Side-chain swaps in a nanobody against SKIP4

The target was the F-box/kelch-repeat protein SKIP4 from Arabidopsis thaliana.

Target sequence: MACIVEDPQRAGQSNETQIALISGVPDDISKSCLARVPREYHMAMKCVSRRWRDFVCSDEMCDYRNEFNLAESWIYALCRDISGGVFLHMLNPFSSRRSWKRINDYPYIPMREGMGFAVLGKRLFVLGGCGWLEDATDEIYCYDAAMNTWFDVVPPLSTKRCYFACETLDGKIIAIGGLGLNPNAKRTWDIYDPLTRTCKSCSDVNIVPEMEDSFVMDGRIYIRGGVGGSSTAVYSASSGIWERMDDDMASGWRGPAVVVAGDLYVLDQTFGAKLTMWCKDTRMWIHIGKLSQLVMKQPCRLVSIGNSIFVIGKDCSTVVIDVENVRKNKMNGVMVCSSIPKTWDDDIDVISCKSVAI

Starting nanobody, numbered sequentially rather than by an antibody scheme: QVQLQESGGGLVQPGGSLRLSCAASGFTFSNYSMSWVRQAPGEGREWVSAISGSGGSTYYADSVKGRFTIARDNVKNTLYLLMDSLKSDDTAVYYCARSVYEWGYMFAFDIWGQGTQVTVSS

This is the structural model for those sequences.
Amino acid sequence: MACIVEDPQRAGQSNETQIALISGVPDDISKSCLARVPREYHMAMKCVSRRWRDFVCSDEMCDYRNEFNLAESWIYALCRDISGGVFLHMLNPFSSRRSWKRINDYPYIPMREGMGFAVLGKRLFVLGGCGWLEDATDEIYCYDAAMNTWFDVVPPLSTKRCYFACETLDGKIIAIGGLGLNPNAKRTWDIYDPLTRTCKSCSDVNIVPEMEDSFVMDGRIYIRGGVGGSSTAVYSASSGIWERMDDDMASGWRGPAVVVAGDLYVLDQTFGAKLTMWCKDTRMWIHIGKLSQLVMKQPCRLVSIGNSIFVIGKDCSTVVIDVENVRKNKMNGVMVCSSIPKTWDDDIDVISCKSVAI
Amino acid sequence: QVQLQESGGGLVQPGGSLRLSCAASGFTFSNYSMSWVRQAPGEGREWVSAISGSGGSTYYADSVKGRFTIARDNVKNTLYLLMDSLKSDDTAVYYCARSVYEWGYMFAFDIWGQGTQVTVSS
Repeated sequence: MACIVEDPQRAGQSNETQIALISGVPDDISKSCLARVPREYHMAMKCVSRRWRDFVCSDEMCDYRNEFNLAESWIYALCRDISGGVFLHMLNPFSSRRSWKRINDYPYIPMREGMGFAVLGKRLFVLGGCGWLEDATDEIYCYDAAMNTWFDVVPPLSTKRCYFACETLDGKIIAIGGLGLNPNAKRTWDIYDPLTRTCKSCSDVNIVPEMEDSFVMDGRIYIRGGVGGSSTAVYSASSGIWERMDDDMASGWRGPAVVVAGDLYVLDQTFGAKLTMWCKDTRMWIHIGKLSQLVMKQPCRLVSIGNSIFVIGKDCSTVVIDVENVRKNKMNGVMVCSSIPKTWDDDIDVISCKSVAI
Repeated sequence: QVQLQESGGGLVQPGGSLRLSCAASGFTFSNYSMSWVRQAPGEGREWVSAISGSGGSTYYADSVKGRFTIARDNVKNTLYLLMDSLKSDDTAVYYCARSVYEWGYMFAFDIWGQGTQVTVSS
């Protein structure tokens, strides 16, 4: 079967006769087979033909894998080195040899601080920030984890921001508060949708000006800000309104947070490294266990895959905690831990971590 | 030896018009969607317009819609951008680019031209 070099990237070239994905196999059967190939081999599949590359990188393939519970979550860490350079590291947690790999820097992300980091589908967004002695920017960089490439053109935010909360909710990226040239930027939020090229800016006097941490749970964005994390707020997507956070929930949010199957976990670093879980039914924090202090140096980030919490610290040194038994039995005690070696790069700070399921 | 070469830029007064051309060589031009992308000094790249390989579908950024027209001549292997009612905000280097991937209004390109300067000033 001959492969003809074509670029069917644009809509409107739909009526061409195409070479079969697999010779002698109907395309719907071929797609079912290709969609079942483990993600670690998708790079090689992209080299077989243009039709294979287009399918592997398509929303159709991602949707199929999600529908049939075949999606594999990989972890991406936004990192900074001692020179101030910003880049991504990637981890395949399902590999037999789990190690962090640096993603190629082309195009180059400028040296910035206070950037947002968010995931929308198979795409990672690095938003805003400010350079040394520079004002905030509205620029966005986007990495497509299926194509393994950076976009050359990405629509910007409507408001220049740094040091802001940034989360994905209901298929849109929401950038909240922070600092910028507009003195009122800290009380605004942008609802960013790259598919429609829309970026709606909203305002509320009750938004906390300095953002320390955030998480998404049950269609809501929870935000901790102010001096020492002293104030909290909740954004409800269904109503578009800011709500008060439960005072008991807020009182235990004293470190990085992650949500596992609808349950909130916090790594409380106040008096040693304590993992706690918020129990919605009793409105109480449950002590889960104490973790090794070797991993607990800030900045420490959390991301979950299935029933596993990945605790990612300096140089991407990583500890993996299984919370399956905790979720089912609400037991106290030390969970099974494993570790992933630090990166080859020296003196790397992890700014933020996200997972991308493909 | 895939190449894209832009021409037709220049200095024009606000409200004026220009026509940009992009000569393509070294590939089957009609098989590829093409875009115009611009970059003002000190700013990021901004997508302006795109056209399908056949020329049957055209797309425009809101900032230029109704003022700019994209066209292609698949016999001459040439892409065009007709710019009317030019504003000072249209001052930029204009590039033609061959698309390899898009999602919504985000674009990845594999081949770029050298660019042509458009300056709108009174």

All structures and binding outcomes here were computed rather than measured.

Under the first swaps, G53S and M106F, predicted binding was preserved. In the binder's CDR3 loop, M106 had rested against target F125, C142, F151, V154 and P194. Phenylalanine kept these partners and added target P155, suggesting that this hydrophobic patch accepted either large nonpolar side chain. Binder S53, in CDR2, only grazed target Q13. The pose shifted, and binder Y105 lost its backbone hydrogen bond with target P194. The starting design remained the incumbent, the best so far.

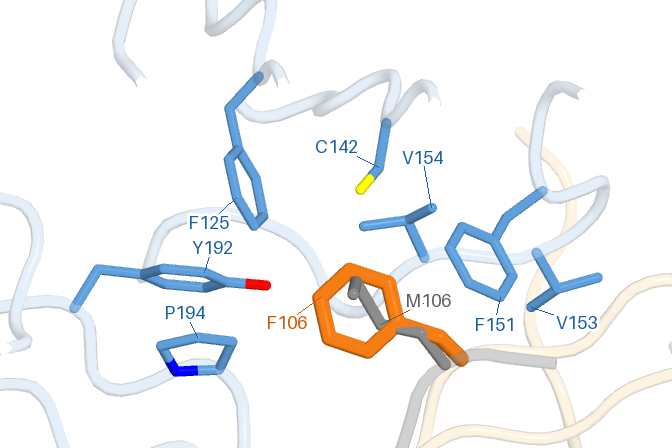
M106F beside target F125, C142, F151, V154 and P194, with the old side chain gray, the new one orange and target residues blue. These views use one predicted model apiece and draw its polar contacts as dashes; the discussion ignores those that don't recur across predictions.

The binder bearing S33E and V100T was predicted to stick about as well as the incumbent. Position 33, in CDR1, had no steady contact before or after, while CDR3 position 100 lost a glancing touch with target R53. In a shifted pose, CDR1 reached target Q9, but binder Y101 lost hydrogen bonds to target R123 and D144. Neither swap was kept.

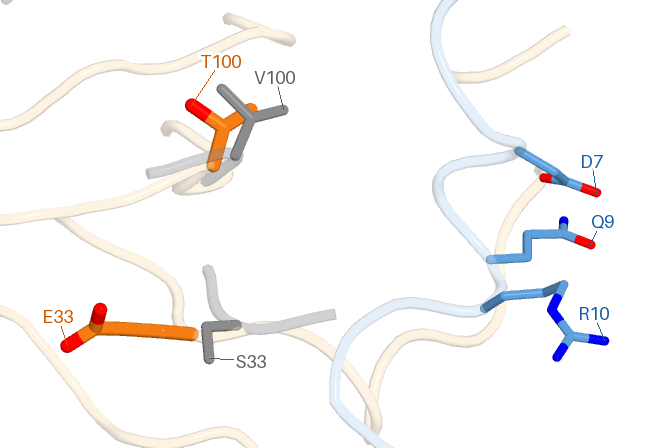
S33E and V100T with target D7, Q9 and R10.

For S33E, S99A and V100T, the model returned probably impaired binding. Binder S99, in CDR3, had made no steady contact, and the mutant could not be placed reliably. S99A alone distinguished it from the previous mutant, so serine may have helped shape the loop. The incumbent stayed.

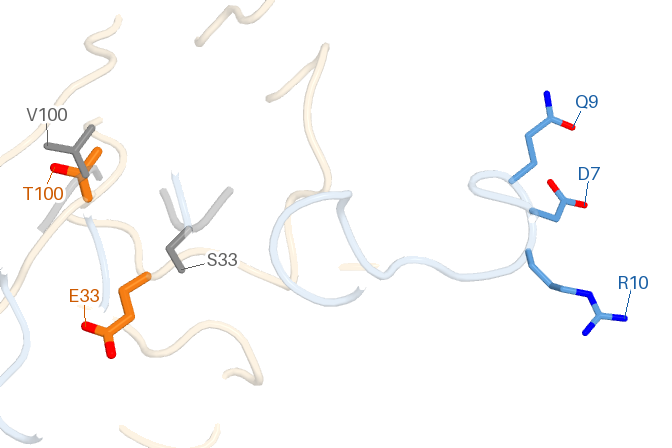
The S33E and V100T swaps of this mutant, with target D7, Q9 and R10.

The S33Q and V100T variant was expected to bind better, and became the incumbent. The pose shifted, but neither new side chain held a steady contact, leaving the gain unexplained. Since S33E with V100T had been neutral, glutamine appeared preferable to glutamate in this background.

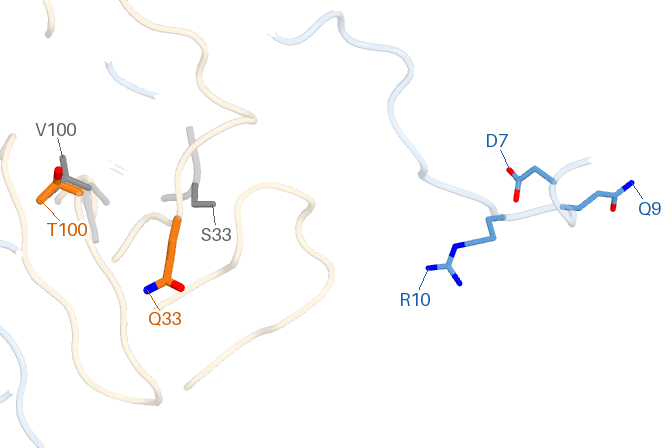
S33Q and V100T with target D7, Q9 and R10.

Under E102V and F109K, both in CDR3, predicted binding was severely impaired. Binder E102 had merely brushed target F151, whereas binder F109 had lain against target D152 and V153 and hydrogen-bonded to D152 through its backbone. No dependable pose emerged afterward. Putting a flexible, charged chain in place of a packed ring was the likelier cause, although the swaps were not separated. Both were discarded.

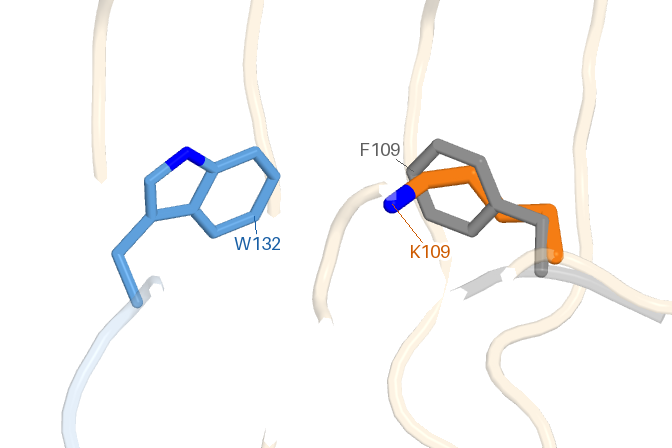
F109K with target W132, the old binder laid onto the new pose.

The mutant bearing Y32H and E102K was modelled as sticking slightly worse than the incumbent, and was dropped. In CDR1, histidine lost the faint contact that Y32 had made with target R50. Binder K102 brushed target F151 just as glutamate had, despite the reversed charge. Packing around target V153 was reshuffled, but nothing clearly accounted for the small decline.

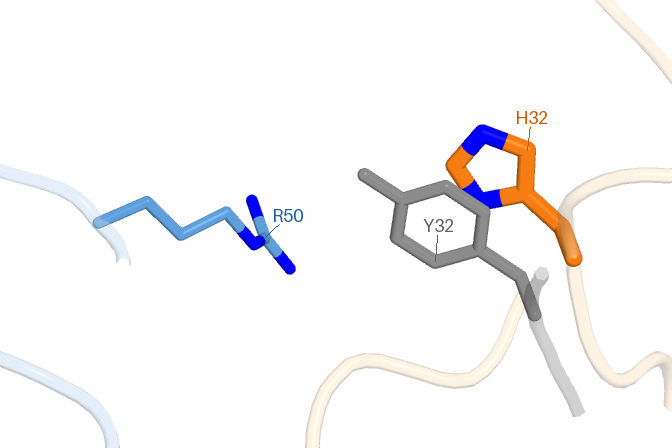
Y32H with target R50.

For A108M, the model gave improved binding. This CDR3 alanine had touched only target F151, while methionine also reached target M147 and T149. The longer, flexible side chain probably covered nonpolar surface that alanine had left open. As the pose shifted, binder Y101 lost its hold on target D144, but framework R45 regained a salt bridge with target D152, and framework W112 settled against the same aspartate. As the only swap, A108M earned the credit and joined the incumbent.

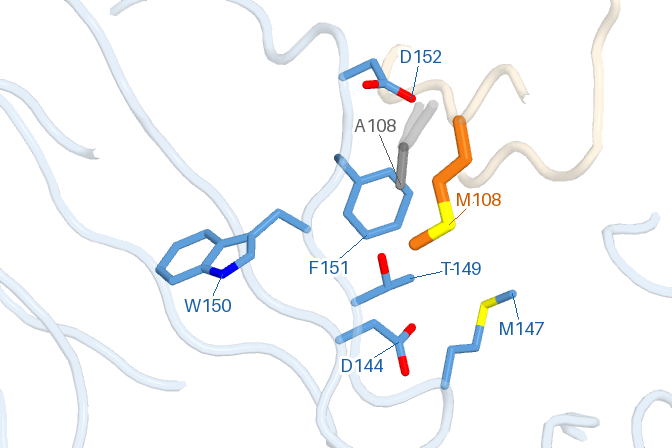
A108M among target D144, M147, T149, W150, F151 and D152.

The Y32H, Y105F and F107Y variant was expected to bind about equally. Binder position 32 lost its contact with target G12. In CDR3, F105 kept tyrosine's packing against target P155, L195, T196 and R197, and its backbone hydrogen bond with target P194. Binder Y107 likewise kept the backbone pairing with target D152 and V153. A hydroxyl seemed to matter little at either position, as would be expected where ring and main chain made the contacts. The incumbent was unchanged.

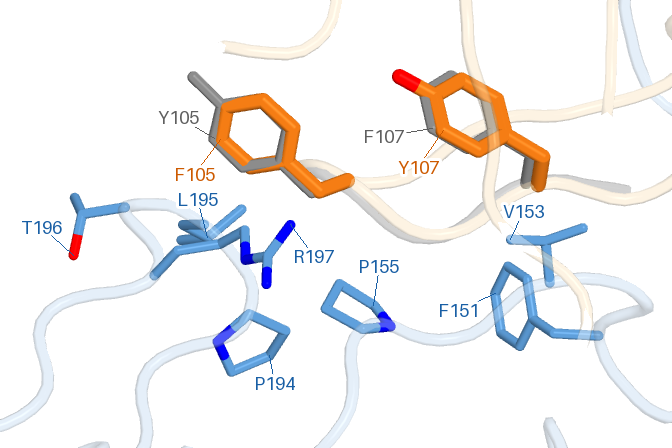
Y105F and F107Y with target V153, P155, P194, L195, T196 and R197.

Under S57D, E102K and F107Y, computed binding was preserved. Lysine removed the negative charge that binder E102 had held near target E6, but found no partner of its own. Position 57, in CDR2, stayed out of contact, and binder Y107 kept its backbone bonds while losing its packing against target V153. Any relief from repulsion brought no net gain in the shifted pose, and the mutant was set aside.

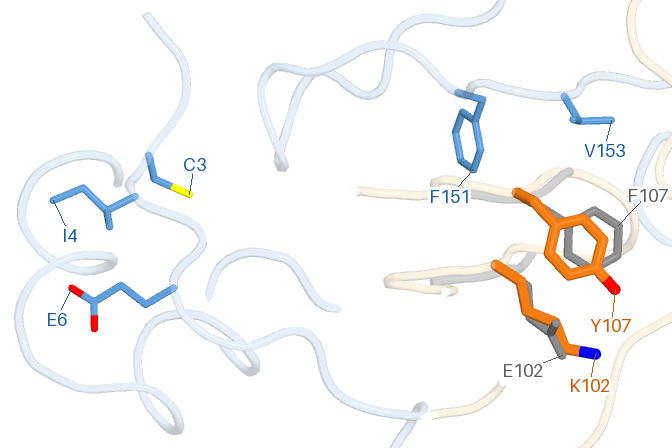
F107Y and E102K with target C3, I4, E6, F151 and V153.

The binder bearing Y32H, Y101F and F107Y was predicted to stick worse than the incumbent. In CDR3, F101 still lay against target P8, M147 and F151, but without a hydroxyl it could not hydrogen-bond to target R123. The salt bridge from binder R45 to target D152 also disappeared. Binder H32 only skimmed target G12, and binder Y107 kept the old contacts. Those two swaps had already appeared in a neutral mutant, so suspicion fell on Y101F. The missing hydrogen bond may not have been the whole cause, since the S33E and V100T mutant had lost it without a net penalty. None of the swaps was kept.

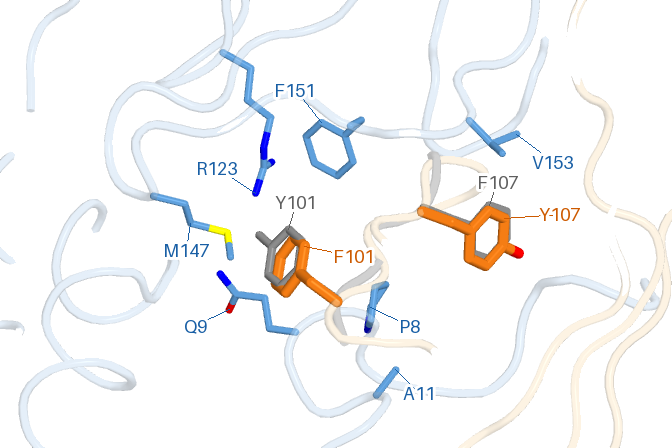
Y101F and F107Y with target P8, Q9, R123, M147, F151 and V153.

For Q33E, E102K and F107Y, the model reported improved binding, and all three entered the incumbent. Binder Q33 had grazed target E6, and binder E102 had placed a like charge near it; neither replacement made a steady contact. Binder Y107 retained the backbone pairing with target D152 and V153. Reduced repulsion may have helped, but E102K and F107Y had been neutral alongside S57D. The two mutants differed at both 33 and 57, and the contacts did not reveal why this one fared better.

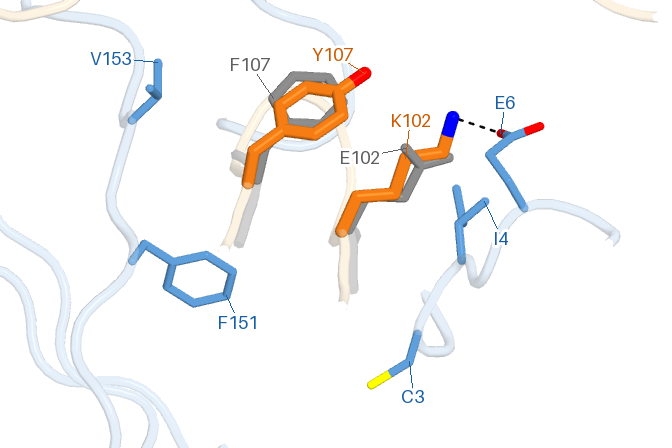
The F107Y and E102K swaps of this mutant, with target E6, F151 and V153.

The M106V variant was expected to bind worse. Valine still touched target C142, F151, V154 and P194, but no longer reached target F125, and nearby binder Y105 and F109 each lost some packing. Phenylalanine had earlier kept the F125 contact in a neutral mutant, so the patch seemed to require reach as well as hydrophobicity, which short, branched valine could not supply. Methionine stayed.

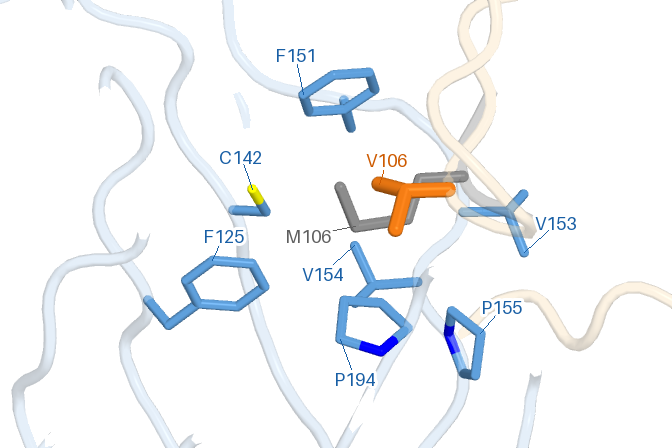
M106V with target F125, C142, F151, V154 and P194.

Under N31K, predicted binding was preserved. The CDR1 asparagine had lightly touched target R10, whereas lysine hydrogen-bonded to target N15. Contacts with this N-terminal stretch had varied from mutant to mutant, so a new bond there may have been worth little. The swap was not adopted.

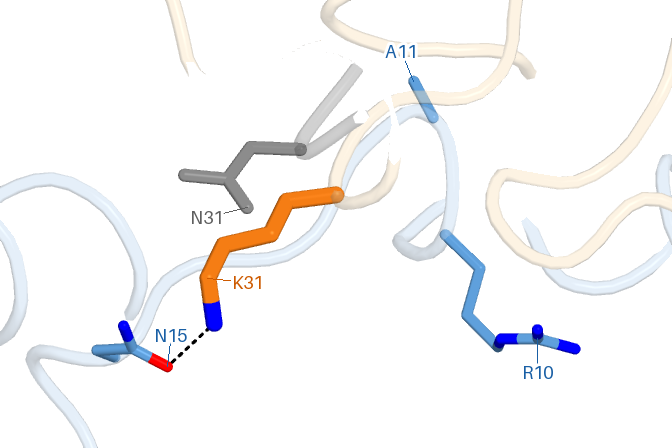
N31K with target R10, A11 and N15.

The mutant bearing Y32H and S57D was modelled as sticking about as well as the incumbent. Binder position 32 had no steady partner either way. Binder D57 brought a like charge near target E6, where serine had made no contact, while binder F109 gained packing against target V153. These changes were perhaps minor or offsetting, and the incumbent stood.

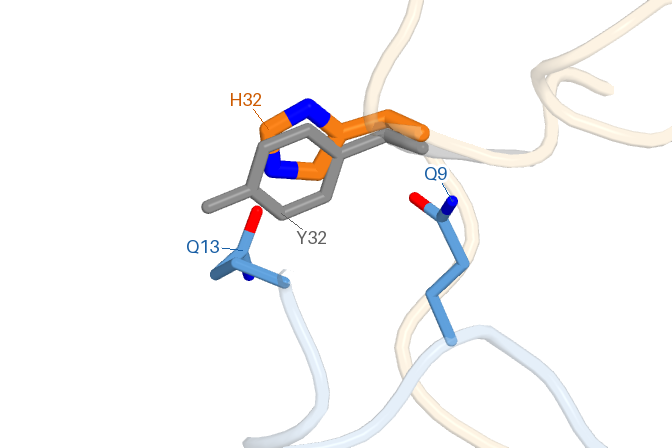
Y32H with target Q9 and Q13.

The best design overall was thus the one produced by Q33E, E102K and F107Y. Relative to the start it carried S33E, V100T, E102K, F107Y and A108M, and it was predicted to bind far better, with a confidently modelled interface.

Final sequence: QVQLQESGGGLVQPGGSLRLSCAASGFTFSNYEMSWVRQAPGEGREWVSAISGSGGSTYYADSVKGRFTIARDNVKNTLYLLMDSLKSDDTAVYYCARSTYKWGYMYMFDIWGQGTQVTVSS

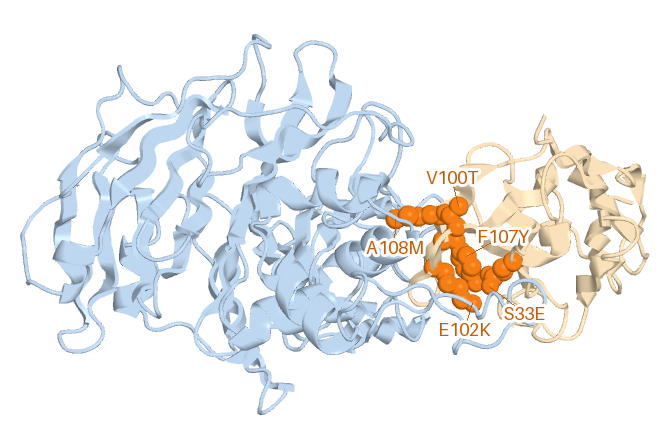
The whole final complex, with the target pale blue, the binder pale orange and side chains that differ from the start as orange spheres.

Taken together, the predictions favored a CDR3 that spread large nonpolar side chains over the surface around target F151. Binder position 106 needed enough length to reach target F125, as methionine or phenylalanine had, and position 108 did better with a methionine extending to target M147 and T149. Tyrosine appeared preferable at 101, where it hydrogen-bonded to target R123. Binder W103, never swapped, lay against target L120, R123, F151, P194 and L195. Either phenylalanine or tyrosine served at binder 105 and 107, whose backbones paired with target P194 and with target D152 and V153, respectively. Binder F109, with framework R45 and W112, surrounded target D152.

The predictions argued against shortening binder 106 and, less directly, against removing the hydroxyl at 101, putting lysine at 109 or alanine at 99. Polar swaps at binder 33, 100 and 102 accompanied gains only in certain combinations and without steady contacts, so the models favored them as part of a set, added to an intact aromatic and methionine core.